The target was an archaeal ribbon-helix-helix protein of the CopG family.

Target sequence: MSLYTQYYMVYMIDMTEVLSVRIDEDLKERLSYLMDHRKIVDRSAYLRQLIDRALTEDLLDYLADEVKSKRISVWKAASIAEIPWRAMVNELAKRDVPTYDEQAFREDLRFLEEH

Starting minibinder: SSGKLFLVMMLAQPPYEGAPSDDEIDAFIDKELADYSDEEKAEAKRLAKALRKRVKKRWKKAEEDQ

A model of the two together, with the target as the first chain:
Amino acid sequence: MSLYTQYYMVYMIDMTEVLSVRIDEDLKERLSYLMDHRKIVDRSAYLRQLIDRALTEDLLDYLADEVKSKRISVWKAASIAEIPWRAMVNELAKRDVPTYDEQAFREDLRFLEEH
Amino acid sequence: SSGKLFLVMMLAQPPYEGAPSDDEIDAFIDKELADYSDEEKAEAKRLAKALRKRVKKRWKKAEEDQ
Repeated sequence: MSLYTQYYMVYMIDMTEVLSVRIDEDLKERLSYLMDHRKIVDRSAYLRQLIDRALTEDLLDYLADEVKSKRISVWKAASIAEIPWRAMVNELAKRDVPTYDEQAFREDLRFLEEH
Repeated sequence: SSGKLFLVMMLAQPPYEGAPSDDEIDAFIDKELADYSDEEKAEAKRLAKALRKRVKKRWKKAEEDQ
């Protein structure tokens, strides 16, 4: 590893940000319980993982509403969420967001079978 | 097969914001149906294009009736 590569890698690490949040005793106790029983030693990494999962889920909820309201396509939603198109279809199904009108579905299927 | 038709139907949705282009649909069909013959992929692309015209016409009519 060259000196310039080493320098660049260190400089890129410093682009992170610190976020501080006050937590109550109940949250602290649940966090401590899980870390102890899951044998987790790096609290910051664990918190980042939890935040990442929560944000991913909330983004999917938001995008599902955008699709349900016909403001964006399923294709766009998958792009924003950075997941495969089929995964986005499954996430919408979990949330009972219809992606095809029932009558239109029957008409379009008949059309395809005839052509 | 029914899986191929379902893929075509889901890809040919109304042109809401960020809907894929015809080229993006063709590329996606090539990727998703990679294990299919060239003839089957070509048929899926033809059906998707035909259905998309139908969906756009229906969508434009609904928009005009608002």

All structures and effects on binding described here were computed predictions, not measurements.

## Mutant 1: L11K+R54H

In the binder, Leu11 (helix 1) packed on target Trp75, while Arg54 (helix 3) formed a salt bridge with target Asp108 and lay against Phe111. Binding was predicted to be far worse than for the parent sequence, here the starting design. No reliable complex emerged. Lysine probably brought charge into a hydrophobic contact, and histidine, shorter and mostly neutral, would replace the salt bridge poorly.

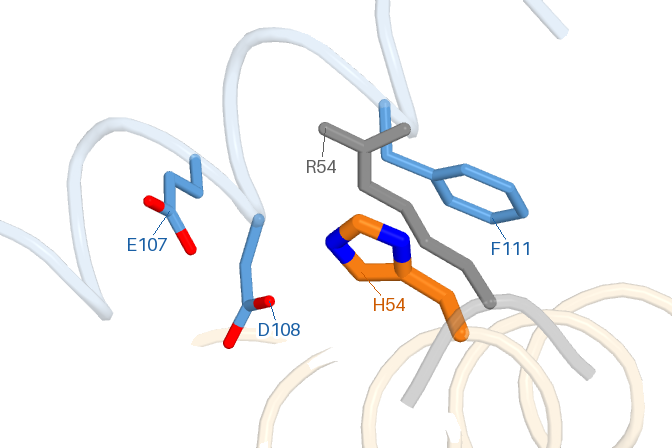
R54H near target Glu107, Asp108 and Phe111, with the old side chain gray, the new one orange and target residues blue. Dashes in these pictures mark polar contacts in a single prediction; the discussion ignores those that don't recur across predictions.

## Mutant 2: L11V+E17Q

Besides shortening Leu11, this mutant changed the binder's loop residue Glu17, which touched target Ile72 and hydrogen-bonded through its backbone to Ser73. The pair presumably made binding far inferior to the parent's, and the pose was uncertain. Valine may have fallen short of Trp75. Glutamine could have made the same backbone bonds, so its role was unclear.

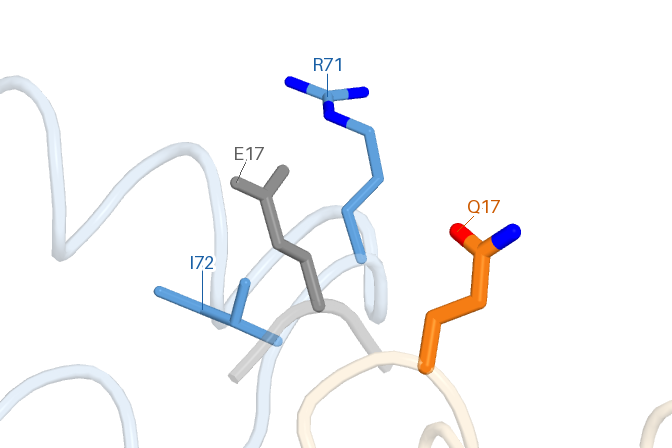
E17Q with target Arg71 and Ile72.

## Mutant 3: F28E+E32L

On binder helix 2, Phe28 packed on target Trp75 and Trp85, and Glu32 paired with target Arg86. The mutant was probably a looser binder than the parent. Glu28 still touched both tryptophans and hydrogen-bonded to Trp85, while Leu32 rested on Trp85 and Arg86. These contacts apparently could not offset losing the salt bridge or placing a charge between aromatic rings.

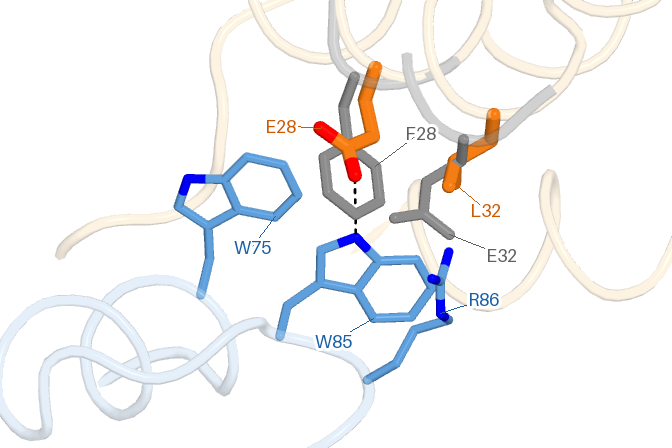
F28E+E32L with target Trp75, Trp85 and Arg86.

## Mutant 4: L5Q+E17R

Leu5, on binder helix 1, packed on target Leu112, and Glu17 sat against Ile72 and Ser73. The computed result was a large loss of binding, with no dependable pose. Glutamine may have weakened the leucine pairing, while arginine reversed a charge near target Arg71.

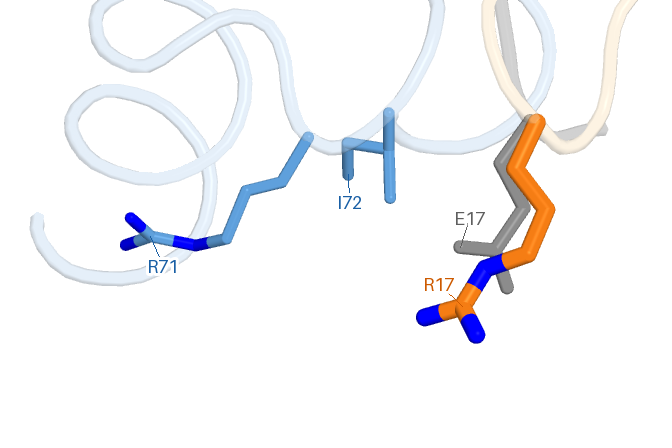
E17R with target Arg71 and Ile72.

## Mutant 5: L5Y+M9W+R46H+L47Y

Binder Met9 nestled among target Tyr100, Phe105, Asp108, Leu109 and Leu112. Leu5 and Leu47 also touched Leu112, and on helix 3 both Leu47 and Arg46 reached target His115, the arginine by a hydrogen bond to its backbone. Against the parent, this mutant likely lost heavily on binding.

Trp9 hydrogen-bonded to Asp108 but left Leu109 and Leu112 for Asp101 and Ala104. Tyr5 shifted to Leu109, Tyr47 kept only Leu112, and His46 made no lasting contact. Binder Val8 and Ala50 also came away from the target, suggesting that the bulky rings had disturbed a close fit.

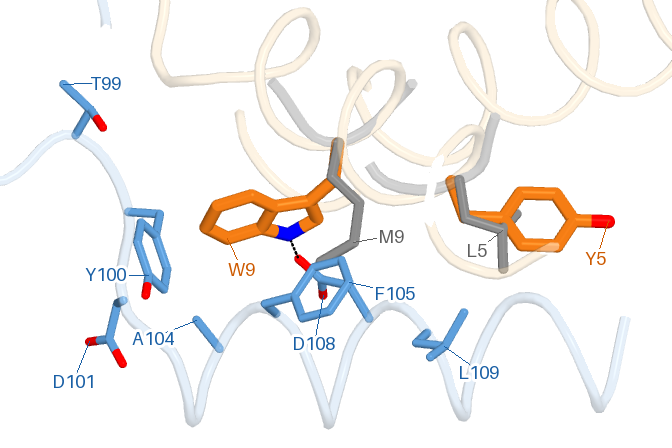
M9W+L5Y with target residues including Tyr100, Phe105, Asp108 and Leu109.

## Mutant 6: E17Y+E32Y

Tyrosines replaced the binder glutamates that contacted target Ile72 and Ser73 (Glu17) and Arg86 (Glu32). Predicted binding worsened sharply, and the binder could not be placed with confidence. Tyr32 could not supply the salt bridge, a plausible contributor.

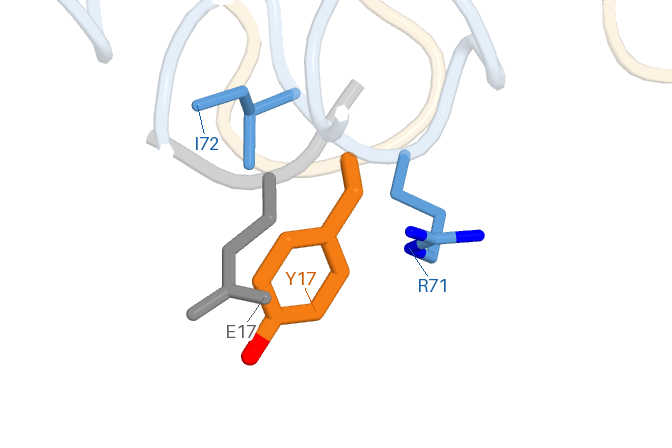
E17Y with target Arg71 and Ile72.

## Mutant 7: L7T+I25V+F28Q+A50K

Binder Leu7 (helix 1) touched target Trp85, Phe28 contacted both tryptophans, and Ala50 (helix 3) met Phe111. Ile25 (helix 2) had no lasting target contact. Binding was predicted to be better, and this mutant became the parent sequence.

Gln28 kept both tryptophan contacts, Lys50 lay on Phe111, Thr7 only grazed Trp85 and Arg86, and Val25 stayed off the interface. Binder Phe6, Glu24 and Glu32 gained packing on Arg86, Trp75 and Trp85, respectively. Smaller side chains may have let the helices settle closer, though no single mutation could be credited. Unlike mutant 3, this one left position 28 neutral and retained Glu32.

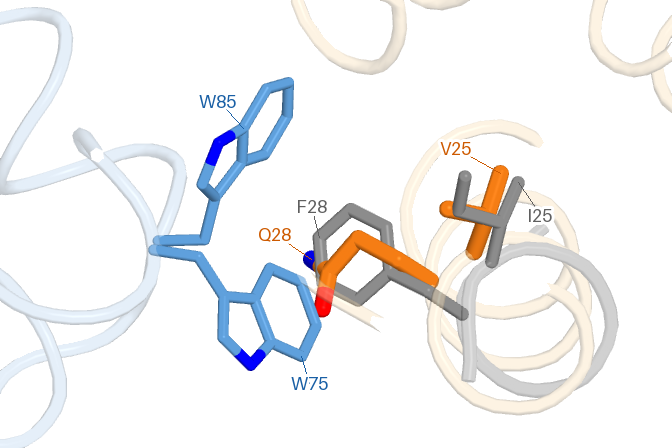
F28Q+I25V with target Trp75 and Trp85.

## Mutant 8: F6K+T7V+V8A+R54L

On binder helix 1, Phe6 touched target Arg86, Thr7 brushed Trp85 and Arg86, and Val8 packed on Leu112. Arg54 bridged to Asp108. The mutations presumably left binding far inferior to the new parent's, with no trustworthy pose. Losing the salt bridge, trimming hydrophobic packing and putting lysine near Arg86 could each have contributed.

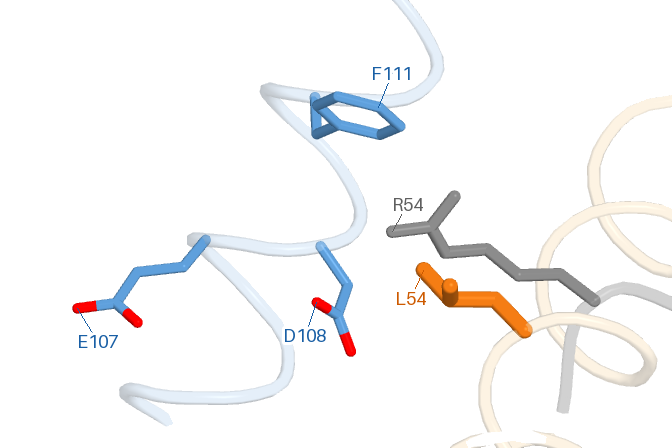
R54L with target Glu107, Asp108 and Phe111.

## Mutant 9: F6Y+E24R+E32S+L51A

Binder Phe6 and Glu32 contacted target Arg86, Glu24 (helix 2) lay on Trp75, and Leu51 (helix 3) packed on Asp108 and Leu112. Binding was probably far looser than the parent's, and the complex was unresolved. Alanine may have left a cavity beside Leu112, and serine gave up the charge pairing with Arg86.

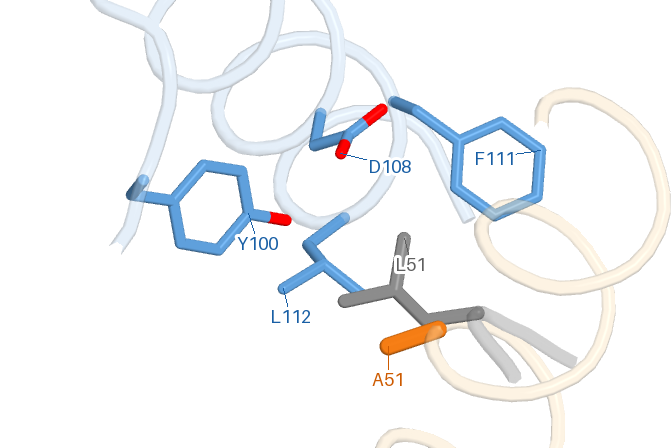
L51A laid onto the parent's pose, with target Tyr100, Asp108, Phe111 and Leu112.

## Mutant 10: Q13E+A19G

In the binder's loop, Gln13 packed on target Tyr100, and the backbone of Ala19 hydrogen-bonded to Ser73. The computed result was a gain in binding, and both mutations were carried into the parent sequence.

Glu13 now packed on Ser73 and Val74 and hydrogen-bonded to the backbone of Val74 and Trp75. Gly19 kept the Ser73 bond, although Phe6 lost Arg86 and Glu17 lost Ile72. Val74 and Trp75 begin a target helix, where free backbone NH groups suit a carboxylate. This capping may explain the gain, perhaps helped by glycine's flexibility.

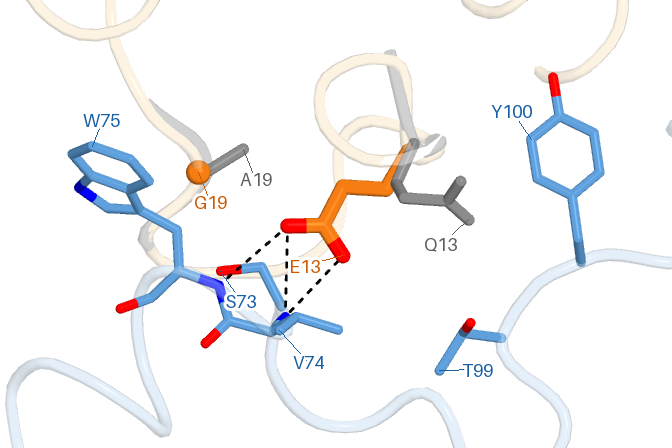
Q13E+A19G with target Ser73, Val74, Trp75, Thr99 and Tyr100.

## Mutant 11: M9Y+E17D+L51F+R58N

Binder Met9 and Leu51 packed around target Leu112, Glu17 held Ser73 through its backbone, and Arg58 (helix 3) formed a salt bridge with Asp108. This mutant likely lost badly to the parent, and no convincing pose was found. The rigid rings may have crowded the hydrophobic patch, while asparagine removed a charge partner of Asp108.

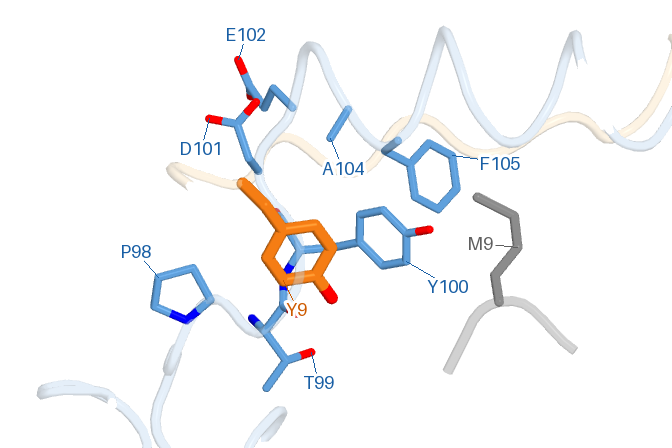
M9Y laid onto the parent's pose, with target residues including Tyr100, Ala104 and Phe105.

## Mutant 12: M9E+Y16T+E24Q+L51T

Along with Met9 and Leu51 at that patch, this mutant changed binder Tyr16, a loop residue lying on target Lys70, Ile72 and Ser73, and Glu24, beside Trp75. Modelled binding fell steeply, leaving the placement uncertain. Glu9 would have put a negative charge in a largely nonpolar site near Asp108, and both threonines offered less packing surface.

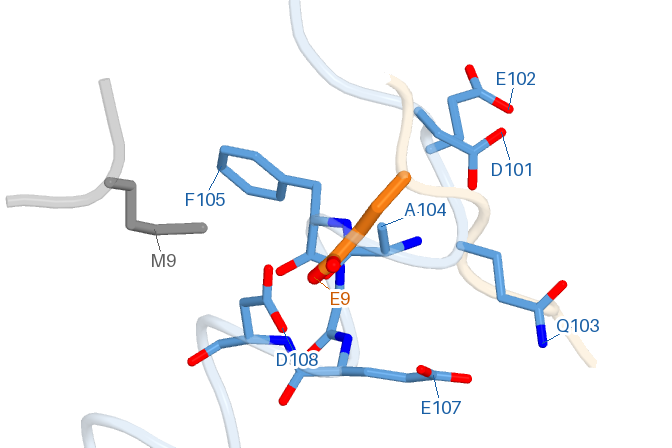
M9E laid onto the parent's pose, with target residues including Ala104, Phe105 and Asp108.

## Mutant 13: M10K+E32F

Met10, on binder helix 1, packed on target Trp85 and Tyr100, while Glu32 touched Trp85 and paired with Arg86. Binding was predicted to be much worse, with no reliable complex. Adding a positive charge and removing a negative one probably suited the surroundings of Arg86 poorly.

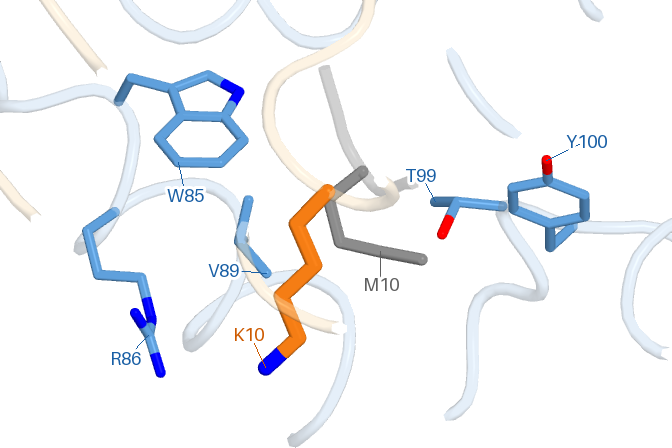
M10K laid onto the parent's pose, with target Trp85, Arg86, Val89, Thr99 and Tyr100.

## Mutant 14: L5S+M9E+E13D+L51H

Binder Leu5, Met9 and Leu51 converged on target Leu112, and Glu13 bonded to the backbone of Val74 and Trp75. These mutations presumably made binding far inferior to the parent's, and the pose was again doubtful. Polar replacements likely dismantled the hydrophobic cluster, obscuring whether the shorter Asp13 could still cap the helix.

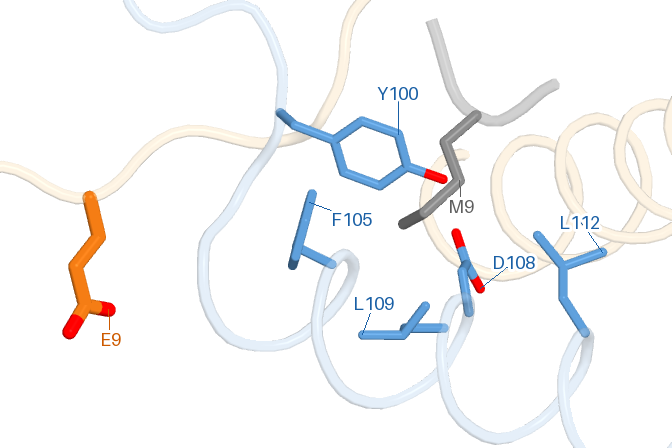
M9E laid onto the parent's pose, with target Tyr100, Phe105, Asp108, Leu109 and Leu112.

## Mutant 15: E13Y+Y16W

Binder Glu13 held the start of the target helix at Val74, and Tyr16 covered Lys70, Ile72 and Ser73. Binding was probably looser than the parent's. Tyr13 packed on target Thr99 and Tyr100 and hydrogen-bonded to Lys70 and the Thr99 backbone, while Trp16 found no stable contact. The new bonds apparently did not repay the lost cap and loop packing.

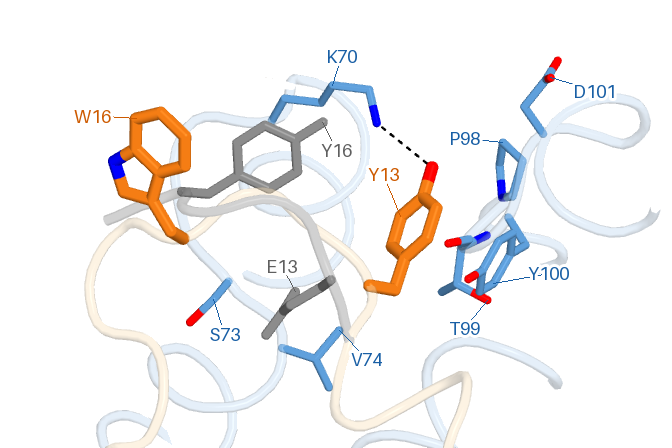
E13Y+Y16W with target residues including Lys70, Ser73, Val74, Thr99 and Tyr100.

## Mutant 16: L11W+E24H

Binder Leu11 by now packed on both target Trp75 and Trp85, with Glu24 also against Trp75. The computed result was a large loss of binding, without a credible pose. Tryptophan may have been too bulky for a site that leucine fitted, although the histidine's effect could not be separated.

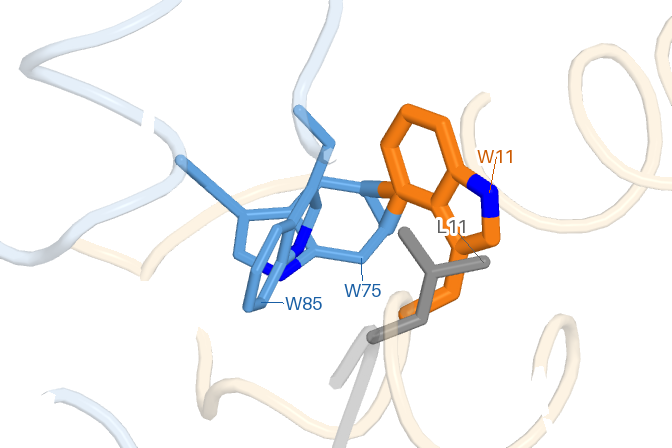
L11W with target Trp75 and Trp85.

## What the predictions favored

The best design was mutant 10, carrying L7T+Q13E+A19G+I25V+F28Q+A50K. It was predicted to bind far better than the starting design, with a confidently modelled interface.

Final sequence: SSGKLFTVMMLAEPPYEGGPSDDEVDAQIDKELADYSDEEKAEAKRLAKKLRKRVKKRWKKAEEDQ

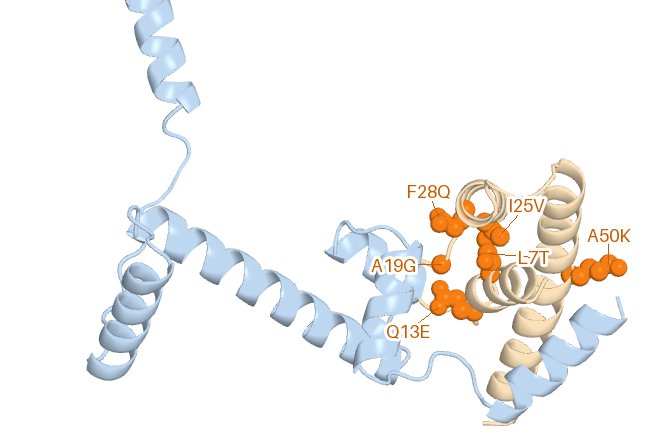
The final complex, with the target pale blue, the binder pale orange and side chains that differ from the start as orange spheres.

Because mutations always came in groups, preferences at single positions remained inferences. The predictions favored nonpolar, nonaromatic side chains around target Leu112: binder Leu5, Val8, Met9, Leu47 and Leu51, with Met9 also reaching Tyr100 and Phe105. At target Trp75 and Trp85, they favored medium-sized hydrophobic residues at binder positions 10 and 11, and accepted neutral Gln28.

Around this packing, they favored complementary charges, with binder Arg54 and Arg58 facing target Asp108 and binder Glu32 facing target Arg86. In the binder's loop, they favored Glu13 at the backbone of target Val74 and Trp75, Tyr16 on Ile72, and backbone bonds from residues 17 to 19 to Ser73. They disfavored designs that enlarged, shrank or charged the central hydrophobic residues, broke the salt bridges, or replaced Glu17.